Designing a minibinder for a Dyadobacter DUF4440 protein

The surface this binder covers, on a DUF4440 domain-containing protein from Dyadobacter, is a patchwork of strands, a short helical stretch and connecting loops. It mixes hydrophobic side chains with polar and charged ones. The binder has 70 residues and approaches the target with its first two helices.

Target sequence: MKSKINGIPMKKIVLFSFLTFCSFCSYAQASFSRPQDATECSNTFFKAMLDEDTNMLNDILSDDFSIVSFDGQQVDREMLTQGVAQGYITVDSGMISSTRTKNYGDVGVITGTWNVRGKIENNSFQNAVTYTVVSVKKGGSWKISTVQLTPVR

Starting binder: QEEFERMTREEREERMRNAEAIMALIRRRAEEAKKSGKGGKKALRPVKFLMFFAQIFYPPAIEELLALEQ

Predicted structure:
């Protein structure tokens, strides 16, 4: 009987081609590599949330990271990574759009819209939020210092 | 036009039901943390995480929960 490899390669090939096409061939997909600019660092955050990849979050979040809501509440680095690791929030699909980056040397400010579907525990959501990400290059590595999320409604 | 209005109302009702479910969960966990009294701020961290994201993803229902604060 045929293995799953024969039945699955089409999906993997399409996904790989889509990623390389959308990023132009200059964005060859690496398994994991350090972000090379502020925007890539920001995109990596949303990819880590989609993939529930707490190792990736630990690699790109600064030690003093926080994520901030429109009402001033904050979640620190440990709380975010543990909440993702424990499945308190799951991202089932997400797409960022209207991305705009302001570069100030070793600091980048990235804004955009995150259209996201997922669950808080077993409670489904589908919404759009605007984001602001502050990426900072320290010691040769881009890290995220702050994320601000605001619902679009 | 009528189809759009009908679809929007059905979608809003579903979102409100989902928001009510997450609010009930958050209230229950907050009450459990308060009654324990022994967990202190660590027992409330999951509640804070849930509240943070619920406010972002369920804003219509969260205003009701905030009005019930305490």
């Amino acid at each position: 009987m045929k293995s799953k490899i024969n039945g699955i390669p089409m999906k993997k090939i399409v996904l790989f081609s889509f990623l390389t096409f959308c990023s132009f061939c200059s964005y060859a997909q690496a398994s994991f590599s350090r972000p090379q600019d502020a925007t890539e660092c920001s995109n990596t955050f949303f990819k880590a949330m989609l993939d529930e990849d707490t190792n990736m979050l630990n690699d790109i979040l600064s030690d003093d990271f926080s994520i901030v809501s429109f009402d001033g509440q904050q979640v620190d680095r440990e709380m975010l990574t543990q909440g993702v690791a424990q499945g308190y929030i799951t991202v089932d699909s997400g797409m960022i759009s209207s991305t705009r980056t302001k570069n100030y040397g070793d600091v980048g400010v990235i804004t955009g819209t995150w259209n996201v579907r997922g669950k808080i525990e077993n409670n489904s959501f589908q919404n759009a939020v605007t984001y602001t990400v502050v990426s900072v290059k320290k010691g040769g590595s881009w890290k995220i210092s702050t994320v601000q999320l605001t619902p679009v409604r | 036009q009528e189809e759009f209005e009908r679809m929007t109302r059905e979608e809003r009702e579903e979102r409100m039901r989902n928001a009510e479910a997450i609010m009930a969960l958050i209230r229950r966990r907050a009450e459990e943390a308060k009654k324990s009294g022994k967990g202190g701020k660590k027992a409330l961290r999951p509640v804070k995480f849930l509240m943070f994201f619920a406010q972002i993803f369920y804003p219509p229902a969260i205003e009701e929960l905030l009005a019930l604060e305490q």

Every structure and binding outcome here comes from computation, with no experimental measurement behind it. Each candidate adds mutations to the best binder so far, called the baseline, and is compared with it.

Candidate 1. The predicted affinity with A54L and F57H falls far below that of the baseline, here the starting binder. Position 54, in helix 2, only grazes the target's Ile120 as either alanine or leucine. Further along that helix, Phe57 nestles against the target's Ile89, Val116, Phe125 and Val129. His57 keeps only Phe125 from that group, and a backbone hydrogen bond to Asn127 gives way to a bond with the Gln126 backbone. A polar ring probably suits this oily patch poorly, though the leucine may share the blame. Both mutations are dropped.

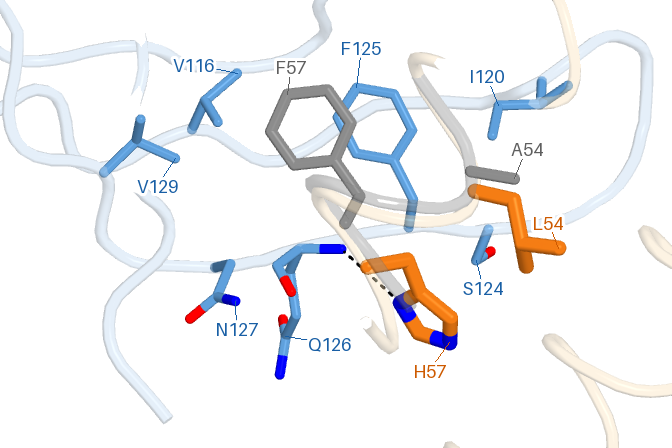
F57H and A54L near the target's Val116, Ile120, Phe125 and Val129, with old side chains in gray, new ones in orange and target residues in blue. Each close-up shows one of several predicted models, with close polar atoms joined by dashes; the text goes by what most predictions agree on, which may be fewer bonds.

Candidate 2. The modelled outcome of E2N and F57M is an improvement in target engagement. Position 2, in the binder's opening loop, has no lasting contact before or after. Met57 lies against the target's Val116, Ile120 and Phe125, giving up the phenylalanine's contacts with Ile89, Asn127 and Val129. Methionine is flexible and, unlike histidine, nonpolar, so it may settle into the patch more comfortably. It is the likelier cause, although neither mutation is tested alone. Both enter the baseline.

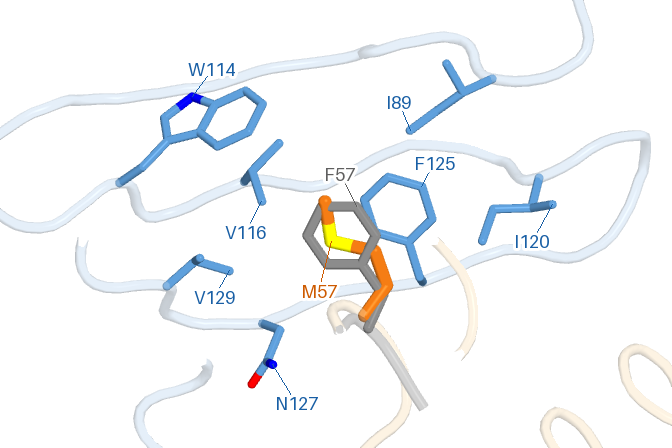
F57M among the target's Ile89, Val116, Ile120, Phe125 and Val129.

Candidate 3. Calculations indicate that I22F and I56L strongly disfavor complex formation. In helix 1, the binder's Ile22 touches the target's Ile120 and Asn123, whereas Phe22 touches only Ile120. In helix 2, Leu56 retains the isoleucine's contacts with the target's Ser69 and Leu149 and its backbone hydrogen bond to Asn127, but loses Val129. These are small changes for so large a drop. The ring at 22 may be too bulky, but this pair alone cannot establish that. The baseline stays.

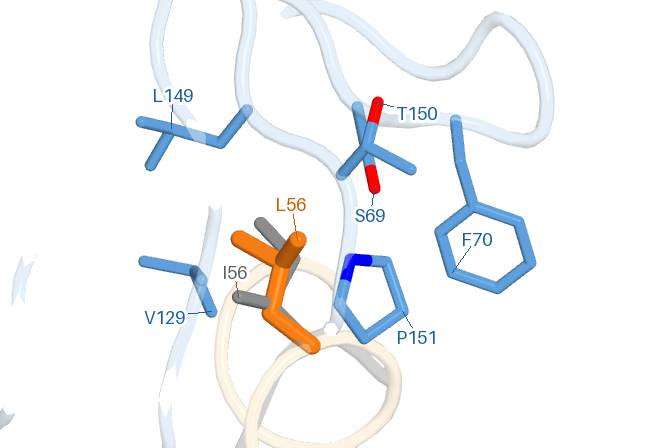
I56L beside the target's Ser69, Val129, Leu149 and Pro151.

Candidate 4. With I22D and L25Y introduced, predicted affinity falls sharply. Both sit in helix 1. Asp22 still meets the target's Asn123 but lets go of Ile120, and Tyr25 hardly reaches the target's Glu121, against which Leu25 rested. Replacing a hydrophobic contact with a negative charge near that glutamate is plausibly costly, and the larger tyrosine may fit badly too. Neither is kept.

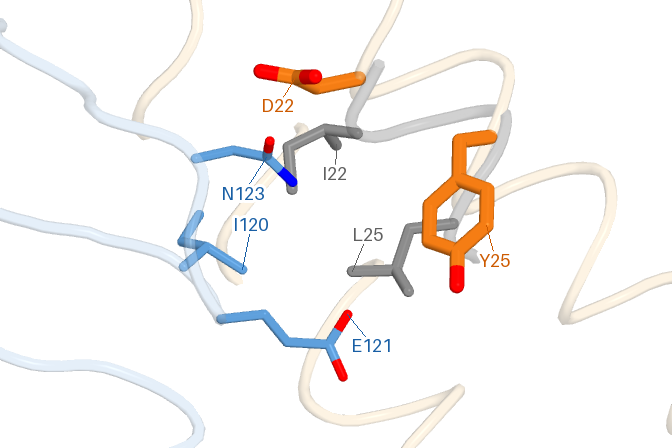
I22D and L25Y with the target's Ile120, Glu121 and Asn123.

Candidate 5. The computed affinity conferred by I22Q and R45G trails the baseline's. Gln22 makes hydrogen bonds to the target's Glu121 and Asn123, though it also leaves Ile120. In helix 2, Arg45 forms salt bridges with the target's Asp76 and Glu78 and leans on Met79. Glycine loses both bridges, scarcely meets Met79 and tends to loosen a helix. The new hydrogen bonds apparently cannot make up for these combined losses, and the pair is set aside.

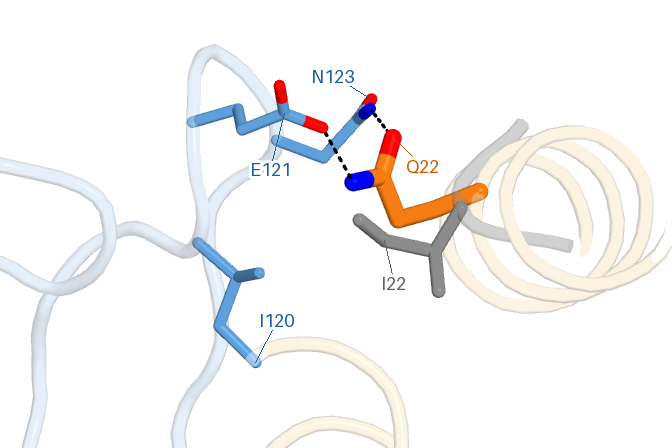
I22Q facing the target's Ile120, Glu121 and Asn123.

Candidate 6. For E3R and R29K, the predicted result is essentially no change in engagement. In the binder's opening loop, Glu3 has a salt bridge with the target's Arg153. Arg3 trades it for hydrogen bonds to Asn127 and the Val152 backbone, while lying against Val152 and Arg153. In helix 1, Lys29 preserves the arginine's salt bridge with the target's Glu121, suggesting that either positive side chain can serve. The baseline is unchanged.

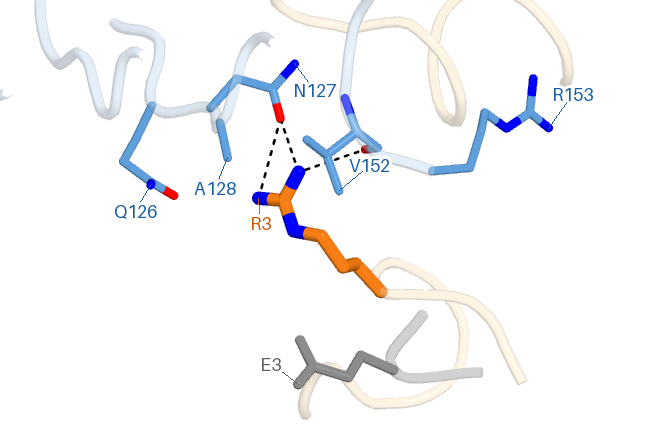
E3R near the target's Asn127, Val152 and Arg153.

Candidate 7. In the calculations, I22T and I56L favor complex formation. Thr22 keeps the contact with the target's Ile120 and adds a hydrogen bond to Asn123. Leu56 retains Leu149 and the backbone bond to Asn127, and shifts from Ser69 and Val129 toward Pro151. This design differs from candidate 3 only at position 22, so threonine is modelled as much better there than phenylalanine. Its compact shape, with both a methyl and a hydroxyl, seems to suit a spot that is part oily and part polar. Whether Leu56 itself helps is unresolved. Both mutations are carried forward.

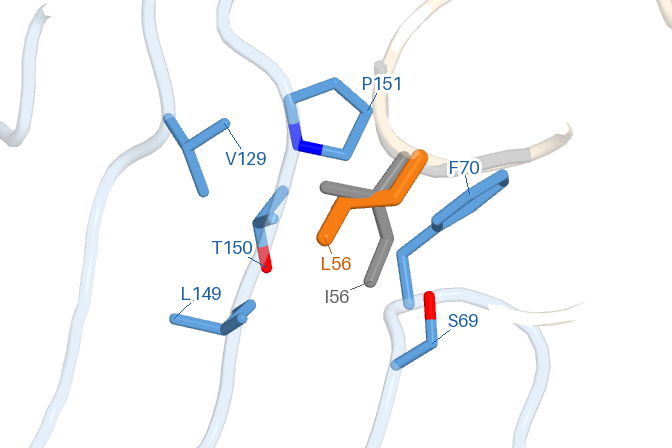
I56L with the target's Ser69, Val129, Leu149 and Pro151.

Candidate 8. After E3M and K48Q, expected affinity holds roughly steady. In this baseline, the binder's position 3 has no stable contact, and methionine adds none. In helix 2, Gln48 keeps the lysine's hydrogen bond to the backbone of the target's Gln74 but no longer rests on Met79. A neutral hydrogen bond donor therefore appears adequate here. With no clear gain, neither is adopted.

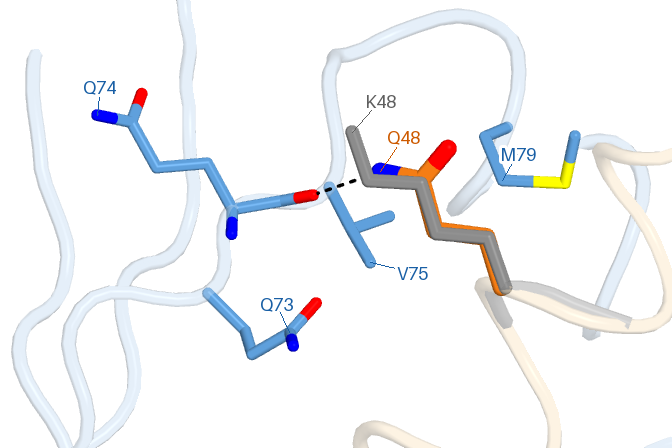
K48Q alongside the target's Gln74, Val75 and Met79.

Candidate 9. N18L and L56M give a predicted affinity below the baseline's. In helix 1, Asn18 touches the target's Ser124 and hydrogen bonds to its backbone. Leucine's side chain cannot make that bond and only brushes the serine. Met56 actually reaches more of the target than Leu56, adding Ser69, Phe70, Val129 and Thr150, so a wider footprint is no guarantee of improvement. The lost hydrogen bond may be responsible, or methionine may crowd its site. Both are discarded.

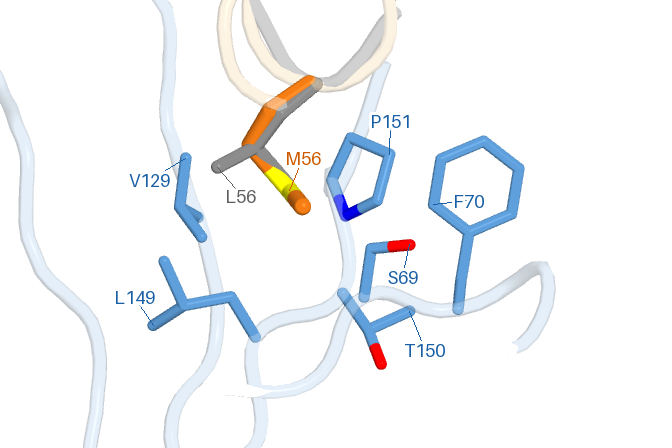
L56M amid the target's Ser69, Phe70, Val129, Leu149, Thr150 and Pro151.

Candidate 10. The computed effect of R45E and F53P on engagement is a large loss. No reliable bound arrangement emerges, so only the old contacts are known. Arg45 pairs with the target's Asp76 and Glu78, which would probably repel a glutamate. Phe53 covers the target's Leu80, Ile89 and Ile120, and proline would both remove that ring and likely disrupt helix 2. Either could account for the result, and the baseline stands.

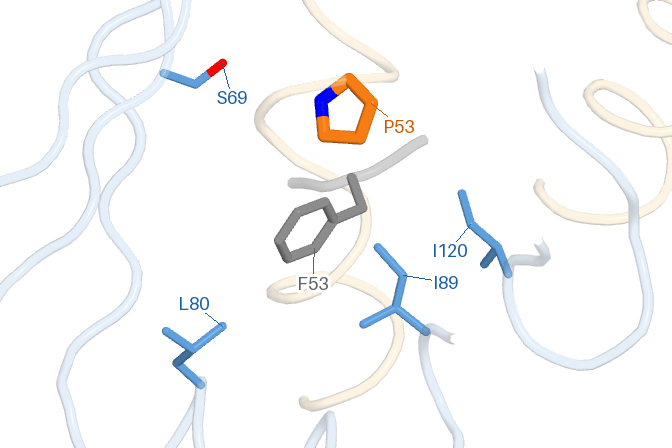
F53P, with the variant laid onto the earlier design's pose, near the target's Leu80, Ile89 and Ile120.

Candidate 11. Modelling suggests that M57V and Y58V weigh heavily against complex formation. Again the binder cannot be placed with confidence. In the baseline, Met57 reaches the target's Val116 and Phe125. Tyr58, in the loop after helix 2, spreads over the target's Ile120, Ser124 and Phe125 and hydrogen bonds to the backbone of Asn123 and Ser124. Two short valines probably leave much of this surface uncovered, so hydrophobicity alone seems insufficient. Neither is retained.

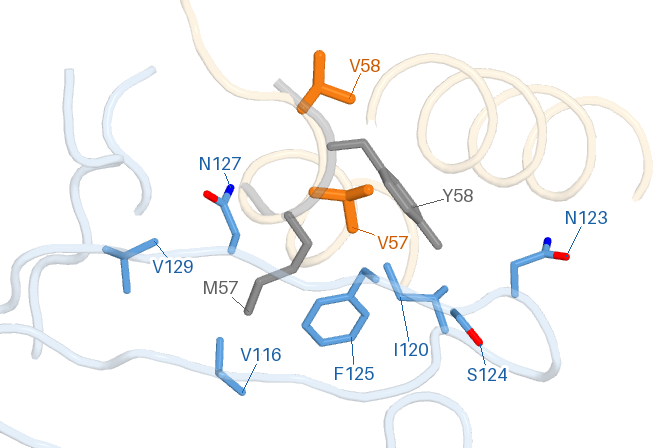
M57V and Y58V with the target's Val116, Ile120, Asn123, Ser124 and Phe125.

Candidate 12. With A21S and K42R in place, predicted affinity stays about level. Position 21 in helix 1 just skims the target's Asn123 as either residue, and position 42 in helix 2 has no persistent contact. Such mild swaps away from the center of the interface have little to alter, and the baseline remains.

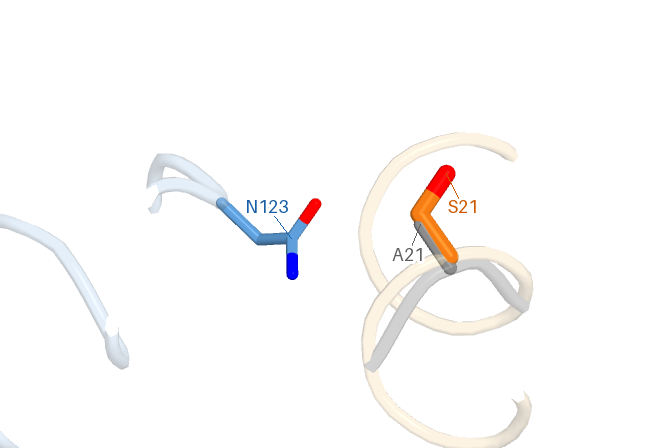
A21S next to the target's Asn123.

Candidate 13. The expected affinity of the binder carrying N18F and F52K lags far behind the baseline's. The model finds no convincing placement for it. Phe52, in helix 2, normally lies across the target's strand residues Ile67 to Ser69 and Gln73 to Val75. Lysine would replace that broad, flat ring with a flexible charged chain, while Phe18 could not supply the asparagine's hydrogen bond to the target's Ser124. Losing Phe52 looks the more serious change, but that is an inference. Both are dropped.

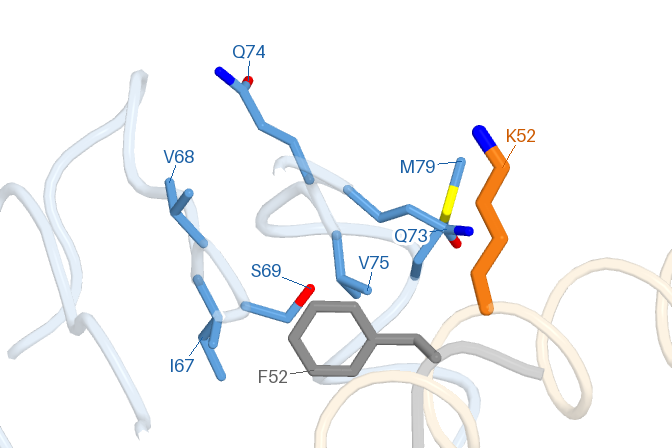
F52K against the target's Ile67, Val68, Ser69, Gln73, Gln74 and Val75.

Candidate 14. R29Y and L50Y produce a predicted loss of engagement. Arg29 has a salt bridge with the target's Glu121 and a hydrogen bond to Tyr88, whereas Tyr29 makes only a hydrogen bond to Glu121. In helix 2, Tyr50 keeps the leucine's contact with Tyr88, extends to Ile120 and also bonds to Glu121. Since Lys29 was tolerated, the missing positive charge is a reasonable suspect, although two new rings could also crowd the site. The baseline is kept.

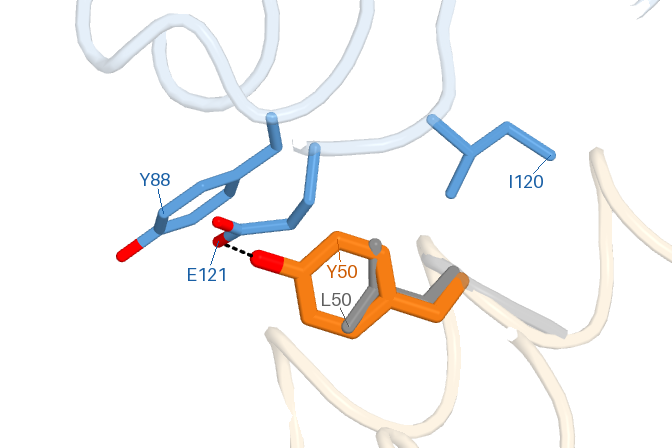
L50Y by the target's Tyr88, Ile120 and Glu121.

Candidate 15. According to the calculations, Q55R and P60E promote complex formation. Gln55, in helix 2, is only loosely in touch with the target's Phe70, Asp71 and Gln73. The longer, positive Arg55 forms a salt bridge with Asp71. In helix 3, Pro60 has no regular contact, and Glu60 just reaches the target's Arg153. Each mutation brings a charge toward its opposite. The salt bridge is the more obvious explanation, though their contributions are not separated. Both join the baseline.

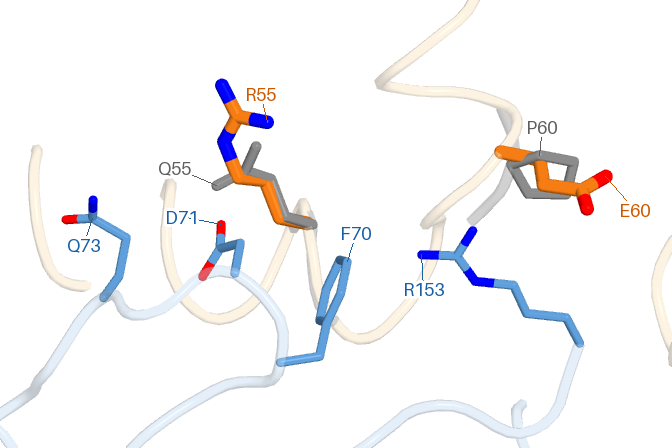
Q55R and P60E with the target's Phe70, Asp71, Gln73 and Arg153.

Candidate 16. On adding Q1N and T8S, modelled affinity remains much the same. Both lie in loop positions near the binder's start, and neither holds a contact with the target before or after. The binder's Leu56 slips off the target's Pro151, with no evident overall cost. These mutations are not carried forward.

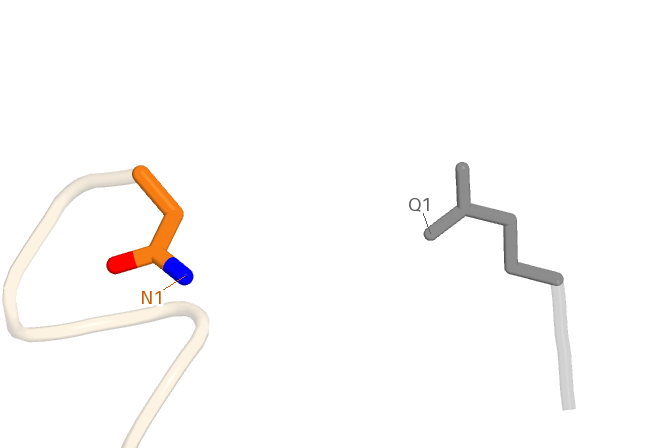
Q1N, with the old binder laid onto the new pose and no target residue close enough to be drawn.

The best design is candidate 15, which carries E2N, I22T, Q55R, I56L, F57M and P60E. It is predicted to bind far better than the starting binder, and its interface is modelled with confidence.

Final binder: QNEFERMTREEREERMRNAEATMALIRRRAEEAKKSGKGGKKALRPVKFLMFFARLMYPEAIEELLALEQ

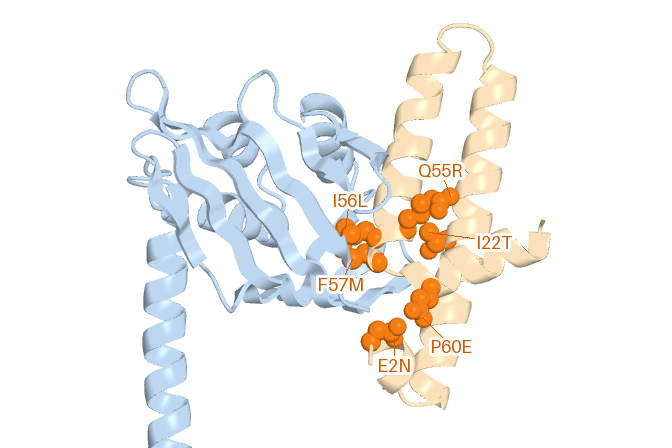
The whole final complex, with the target in pale blue, the binder in pale orange and side chains that differ from the start as orange spheres.

For this target, the predictions favor a hydrophobic core built on the binder's helix 2. Phe49, which is never varied, covers the target's helical stretch along with Tyr88 and Ile89. Phe52 lies across the strands, and Phe53 meets Ile89 and Ile120. The binder's Leu56 sits against Leu149, while a flexible nonpolar Met57 and an aromatic Tyr58 cover the region around the target's Phe125.

Around that core, the favored design matches the target's acidic residues with positive side chains: Arg45 for Asp76 and Glu78, Arg55 for Asp71, and arginine or lysine at 29 for Glu121. It places small polar groups at Asn18 and Thr22, facing the target's Ser124 and Asn123, and a hydrogen bond donor at 48 for the Gln74 backbone. The swaps tried at binder positions 1, 3, 8, 21 and 42 make little predicted difference.

The predictions argue against bulk or negative charge at 22, hydrophobic replacements at 18, and removing the positive charge at 29 or 45. They also disfavor lysine at 52, proline at 53, histidine at 57, and shortening 57 and 58 together. Because the mutations come in pairs, most of these warnings describe likely causes rather than isolated effects.